The target is a bacterial YlxR domain-containing protein.

Target sequence: MKRGHSPQRTCLGCGARDDQSALLRLVLQGGGELSIDRRGKGRGGYLHKQEGCWQAFLRRKSLSRAFRAEIRRAARERLVLVLGEKGW

Starting nanobody (VHH), numbered sequentially along the chain: QLQLVESGGGLVQAGGSMRLSCAASGSIEYYRMGWHRQAPGKQRELVAAILASVSAYDDSVKGRFTISRDNTKNTVYLQMNSLKVEDTAVYYCARTTVENGRAITYWGQGTQVTVSS

The two are predicted to dock like this:
């Protein structure tokens, strides 16, 4: 019998797999902004709660495969700016 | 070891302007940099933050203060215009990172800004 366990997801920063519960879920909002949203509709991306993963995420050339849409660099930058202002 | 050194503080009349500088001993390009202030008898509070091309401000300073950076000099600036007596505080440069879900902040020594009426 399987225990209650989070699905495994890949971090958009470091590329490692981890439990979904250990990751921040990103959702692309209307207007092209990213937000943290556990239950939002649409395709989600995931990030560790770790500066190194956020740095790698900011440096990636494209996220279009993960979100099926182009993500502007400024939208990524705004997300990470907000993440640094909050505890997780 | 990251070092942050503030400069540019001093005494200024209300309505005046002042520019603070923060020289970092390492790269700032993809790091969250910020200015905080601590007024007498109050807790230290965030004033402005910058990451790459985007910035954010506390409502009390929007339209009056501008954070900027020069990556080639590893320096962050705070341009303060239309200063008020309420802006009197020690201003601190900071770099904030998150490790294992926990925020870690590296602080400079602070520079005093005093706004006289």
């Amino acid at each position: 019998m399987k225990r209650g366990h989070s699905p495994q997801r890949t971090c958009l920063g470091c590329g490692a797999r981890d439990d979904q519960s250990a990751l921040l879920r990103l959702v692309l909002q209307g207007g092209g902004e990213l937000s943290i949203d556990r239950r939002g509709k649409g395709r989600g991306g995931y990030l560790h709660k770790q500066e190194g993963c956020w740095q790698a995420f900011l440096r990636r050339k494209s996220l279009s495969r993960a979100f099926r849409a182009e993500i502007r660099r400024a939208a990524r930058e705004r997300l990470v700016l907000v993440l640094g202002e909050k505890g997780w | 070891q990251l070092q942050l050194v503030e400069s540019g503080g001093g005494l200024v009349q209300a309505g005046g302007s002042m520019r603070l500088s923060c020289a970092a001993s390492g790269s700032i390009e993809y790091y969250r940099m910020g200015w905080h202030r601590q007024a007498p008898g109050k807790q230290r509070e965030l004033v402005a933050a910058i990451l790459a091309s985007v910035s954010a401000y506390d409502d009390s300073v929007k339209g009056r203060f501008t954070i900027s950076r020069d990556n080639t000099k590893n320096t962050v600036y705070l341009q303060m215009n239309s200063l008020k007596v309420e802006d009197t505080a020690v201003y601190y440069c900071a770099r904030t990172t998150v490790e294992n879900g926990r925020a870690i902040t590296y602080w400079g020594q602070g520079t005093q800004v005093t706004v006289s009426s």

All structures and outcomes here come from computed predictions of the interface, not from measurements.

Trial 1 makes V54I/T97H/N100D in the binder, and predicted binding is greatly reduced. In the starting design, V54 of CDR2 sits against the target's helical residues A74, E77, R78 and L81. In CDR3, T97 rests on target E51, and N100 forms a backbone hydrogen bond with target K49. The variant cannot be placed reliably on the target, so there are no new contacts to show which mutation is responsible.

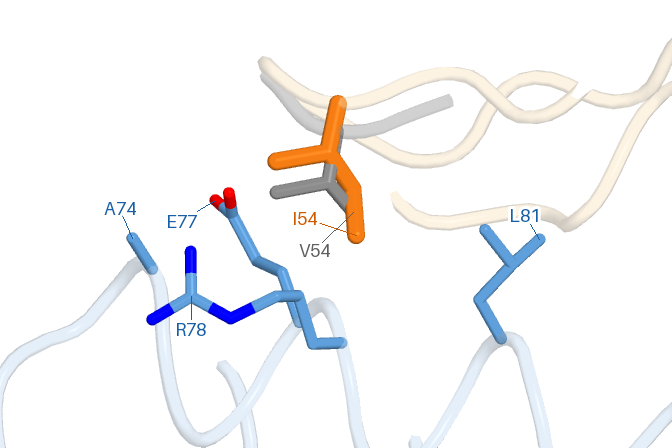
V54I beside target A74, E77, R78 and L81, with the old side chain gray, the new one orange and target residues blue. The close-ups each come from a single predicted structure, whose polar contacts are dashed; only those that persist from model to model count as bonds in the text.

With Y31Q/T97V/E99R in trial 2, predicted binding is essentially unchanged. Binder position 31, in CDR1, only grazes target Q55 as either residue. Valine keeps the contact that the similarly shaped threonine makes with target E51, while R99 gives up the glutamate's faint contacts with target K49, Q50 and E51. Backbone hydrogen bonds from binder V98 to target E51 and from binder G101 to target K49 also disappear, without an evident net cost. The starting sequence remains the working design.

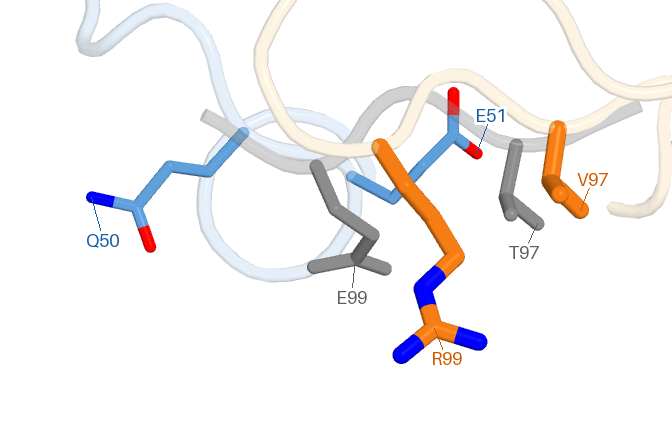
T97V and E99R with target Q50 and E51.

Trial 3 introduces G101A in CDR3, and the modelled interaction gets weaker. The glycine hydrogen-bonds, backbone to backbone, with the target's loop residues K49 and W88, whereas the alanine variant has no dependable binding geometry. Glycine can adopt conformations that other residues find costly, so even an added methyl group may strain or crowd this part of the loop.

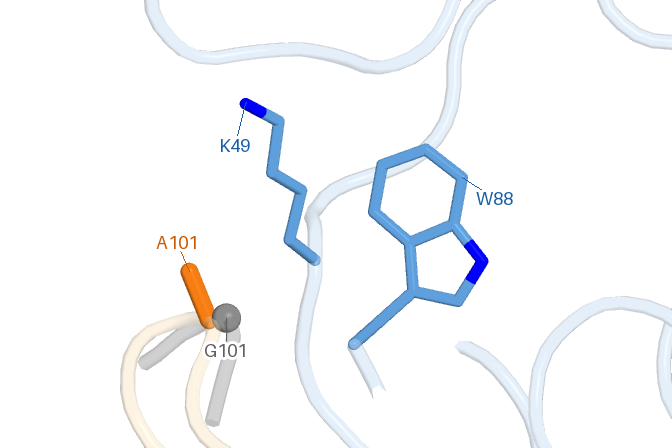
G101A with target K49 and W88.

Y30F/R32G/A52V, in trial 4, sharply reduces predicted binding. In CDR1, Y30 lies across target Q55, L58 and R59. Nearby, binder R32 forms a salt bridge with target E51 and hydrogen-bonds to the target backbone at V80 and L81, while A52 of CDR2 touches target E77. No convincing complex emerges for the variant. Removing the arginine side chain is the obvious chemical suspect, but its effect cannot be separated from the others.

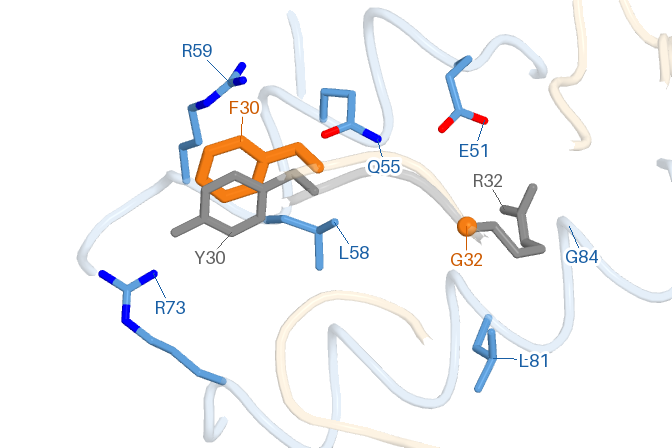
Y30F and R32G among target E51, Q55, L58, R59, L81 and G84.

Trial 5 combines L51H/A52K/V54I in CDR2, and the modelled interaction gets much weaker. Binder L51 normally nestles among target L58, E77, V80 and L81, a largely hydrophobic patch that probably suits a polar histidine poorly. Lysine at binder position 52 could in principle pair with target E77, but the variant's placement is too uncertain to tell. V54I again has company, so its own effect is unknown.

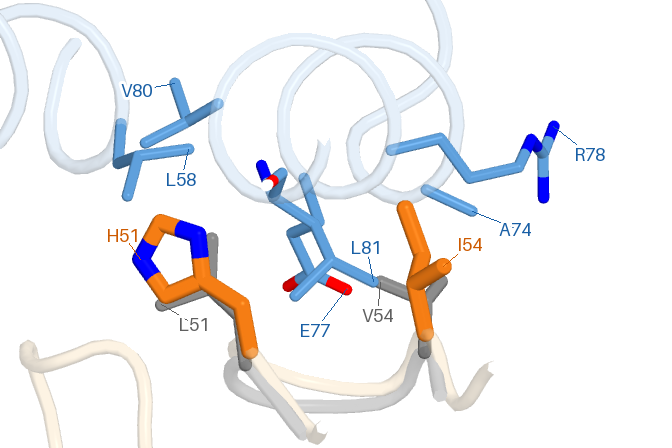
L51H and V54I, laid onto the earlier design's pose, with target L58, A74, E77, R78, V80 and L81.

Trial 6 combines A52L/S55T/A56D in CDR2, and predicted binding is greatly improved. Where A52 touches only target E77, leucine also reaches target L58, plausibly extending the hydrophobic contact made by binder L51. Binder positions 55 and 56 merely brush target L81, both before and after. The contacts point toward L52, although no variant isolates it. All three mutations are carried forward in the new working design.

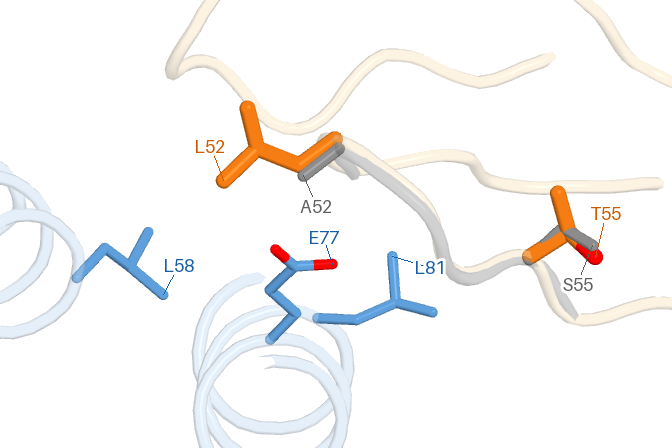
A52L and S55T with target L58, E77 and L81.

In trial 7, E99S leaves predicted binding about the same. The CDR3 glutamate skims target K49, Q50 and E51, and serine still skims the first two. Elsewhere, binder R95 gains a salt bridge with target E51, and binder L46 and T96 settle against target E85 and G84, respectively, while binder G101 loses its bond to target W88. The side chain at 99 seems to contribute little, and the mutation is not kept.

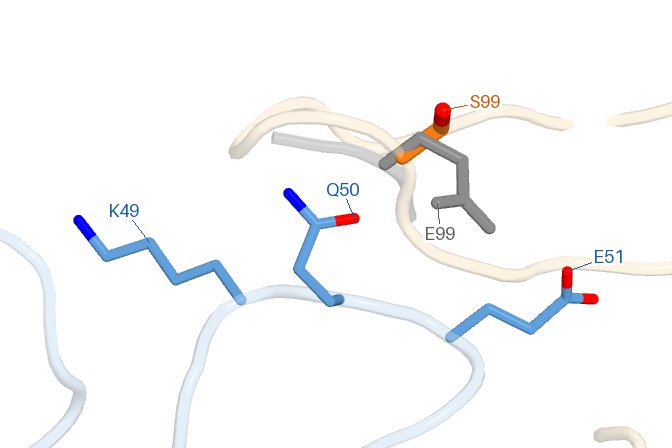
E99S with target K49, Q50 and E51.

G101W follows in trial 8, and predicted binding is reduced. Tryptophan lies against target A22 and K49, and binder V98 gains contact with that lysine too, but the glycine's backbone bonds to target K49 and W88 are gone. Together with the alanine result, this suggests that the loop fits best with no side chain here, even when one offers extra packing.

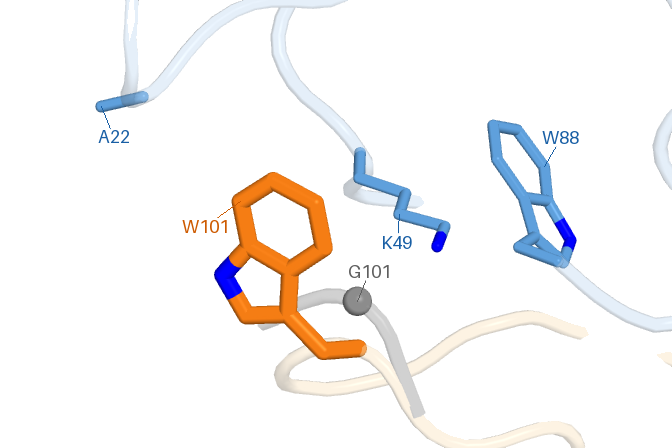
G101W with target A22, K49 and W88.

Trial 9 makes Y30Q, and the modelled interaction gets far weaker. The CDR1 tyrosine covers target Q55, L58 and R59 and has a backbone hydrogen bond to Q55; with glutamine, the binder finds no well-defined position. Because this is a single mutation, the loss belongs to position 30. Glutamine could still make a backbone bond, so what is missing is probably the broad ring lying on the target helix.

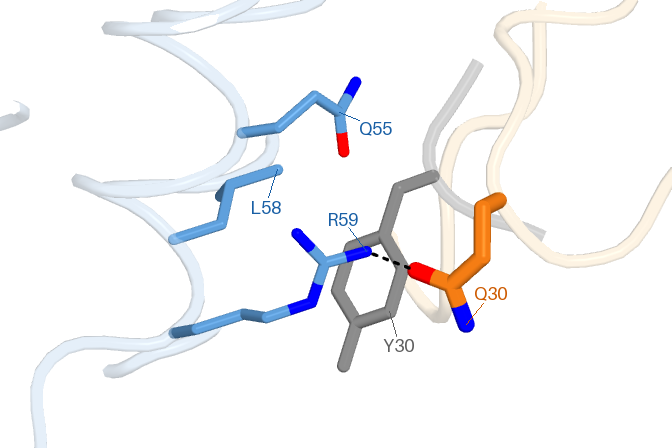
Y30Q with target Q55, L58 and R59.

With T97R in trial 10, predicted binding hardly changes. The arginine keeps this CDR3 position against target E51 and adds a salt bridge to it, as does binder R95, while binder Y30 loses its backbone bond to target Q55. The gains and loss may cancel, or the charge pairs may be worth little in competition with water. The working design keeps T97.

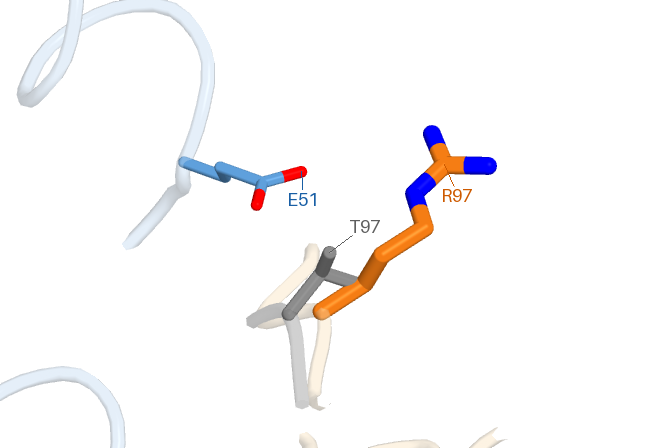
T97R with target E51.

Trial 11 brings in L52K/N100L/R102N, which greatly reduces predicted binding. Lysine at 52 still touches target E77, but forms no salt bridge and loses the leucine's contact with target L58. In CDR3, L100 only grazes target K49 and Q50, without the asparagine's backbone bond to K49, and position 102 loses a marginal contact with target G87. The result fits a role for leucine at 52, though the disturbed CDR3 could matter as much.

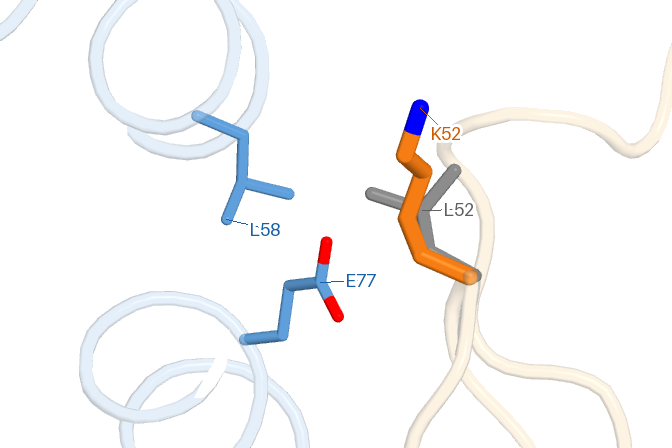
L52K with target L58 and E77.

In trial 12, R32Y/E99Q/A103W makes the modelled interaction weaker. Binder Y32 stays against target L81, G84 and E85 but lacks the arginine's hydrogen bond to the L81 backbone, and binder Q99 remains peripheral. In CDR3, A103 touches just target K86, whereas tryptophan spreads over target W54, L83, G84, G87 and W88 and hydrogen-bonds to the G87 backbone. Further contacts appear elsewhere, although binder G101 loses its bond to target W88. With so much gained, the contacts do not readily explain the decline; losing R32 is one possibility.

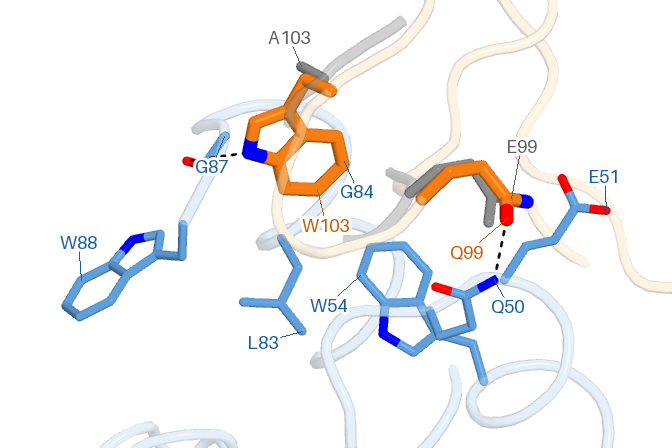
A103W and E99Q among target Q50, E51, W54, L83, G84, G87 and W88.

Y30E/R32W/T97H makes up trial 13, and predicted binding is much reduced. The mutations replace the ring lying on target Q55, L58 and R59, the arginine bonded to target L81 and the threonine beside target E51. The resulting complex is too uncertain to interpret. Given Y30Q, losing the ring might be enough, even though glutamate could in principle pair with target R59.

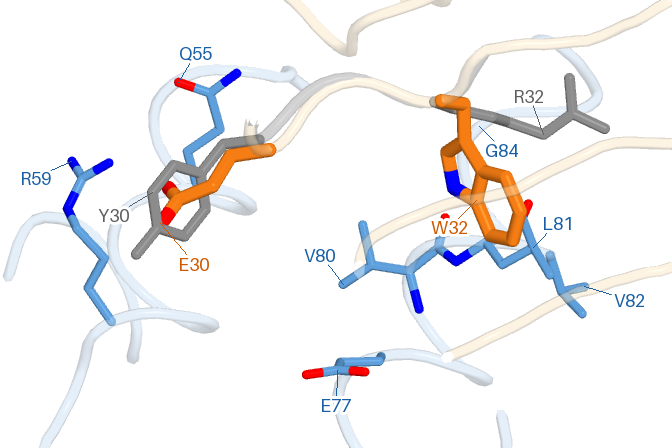
R32W and Y30E, laid onto the earlier design's pose, with target Q55, R59, E77, V80, L81, V82 and G84.

Trial 14 puts T97R/V98Y/G101R into CDR3, and the modelled interaction gets much weaker. R97 touches target E51, this time without a salt bridge. Y98 keeps the valine's backbone bond to target E51 and contact with target W54, and adds contact with target K49 and W88, including a hydrogen bond to the latter. R101, however, loses the glycine's backbone bonds and, while resting on target W88, brings a positive charge close to target K49. Repulsion on top of losing glycine is a likely cause, though V98Y is not tested separately.

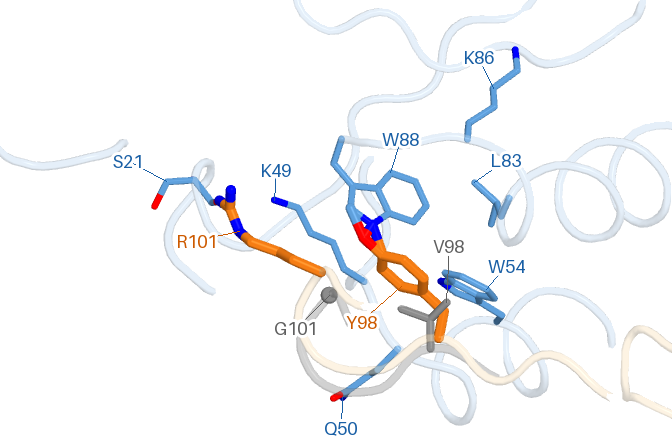
V98Y and G101R among target K49, Q50, W54, L83, K86 and W88.

With Y31F/D56P/T97S in trial 15, predicted binding is reduced. Locally little seems amiss: binder F31 keeps target E51 and adds Q55, P56 makes firmer contact with target L81, and S97 still meets target E51. Elsewhere there are gains in CDR3, but binder Y30 loses its backbone bond to target Q55, and target L81 loses both its hydrogen bond from binder R32 and its packing with binder V54. Proline may be reshaping CDR2, although the other mutations could contribute.

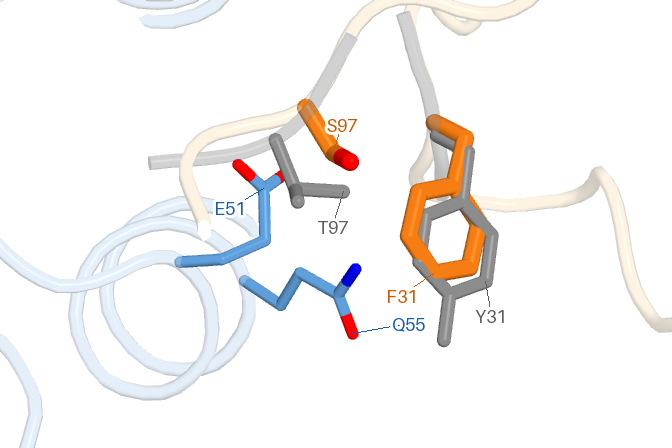
Y31F and T97S with target E51 and Q55.

Trial 16 introduces A103K in CDR3, and the modelled interaction gets stronger. The alanine's contact with target K86 gives way to a hydrogen bond to the backbone of target E85. That residue lies at the end of a helix, where exposed carbonyl groups plausibly welcome a positive side chain. Binder R32 also trades its bond to target L81 for a salt bridge with target E51 and packing against target W54 and V80, while binder G101 loses its bond to target W88. The benefit may therefore be partly indirect. A103K joins the working design.

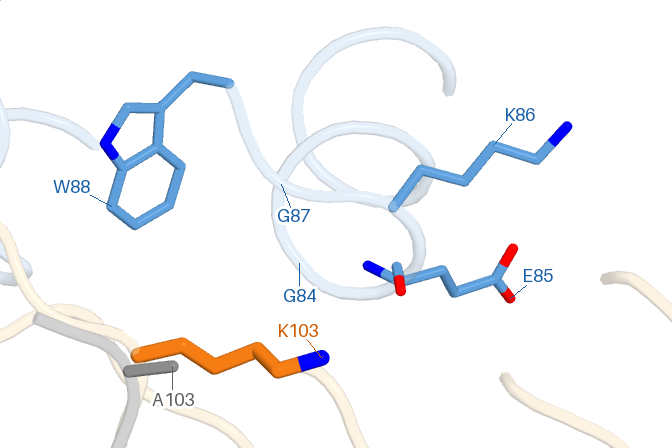
A103K with target G84, E85, K86, G87 and W88.

The best design overall is A52L/S55T/A56D/A103K, with a confidently modelled interface and predicted binding greatly improved over the start.

Final sequence: QLQLVESGGGLVQAGGSMRLSCAASGSIEYYRMGWHRQAPGKQRELVAAILLSVTDYDDSVKGRFTISRDNTKNTVYLQMNSLKVEDTAVYYCARTTVENGRKITYWGQGTQVTVSS

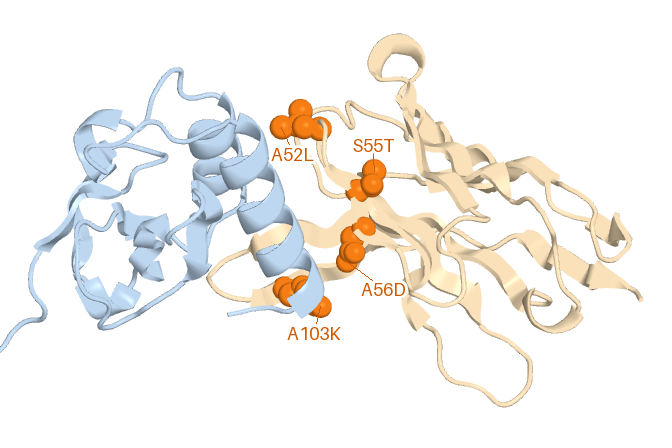
The whole final complex, with the target pale blue, the binder pale orange and the side chains that differ from the start as orange spheres.

Against this target, the predictions favor a binder that covers the helical surface around target L58, V80 and L81 with aromatic and aliphatic side chains. That means tyrosine at binder position 30 and, on the evidence of contacts and combined mutations, leucines at 51 and 52 and valine at 54, with T55 and D56 accompanying L52. Polar contacts border this patch: binder S53 hydrogen-bonds to target E77, an arginine at 32 reaches target E51, and a lysine at 103 meets the backbone of target E85. Binder residues 98 to 101 hold target K49 to E51 largely through backbone hydrogen bonds, with glycine preferred at 101.

Binder positions 97 and 99 tolerate some change, but offer no predicted gain from the substitutions tried. The predictions argue against a side chain at 101 or a polar replacement for the ring at 30 and, less directly, against removing R32 or putting polar residues at 51 and 52. Nor do they reliably reward extra bulk or salt bridges in CDR3, so added contacts are best judged by what they displace.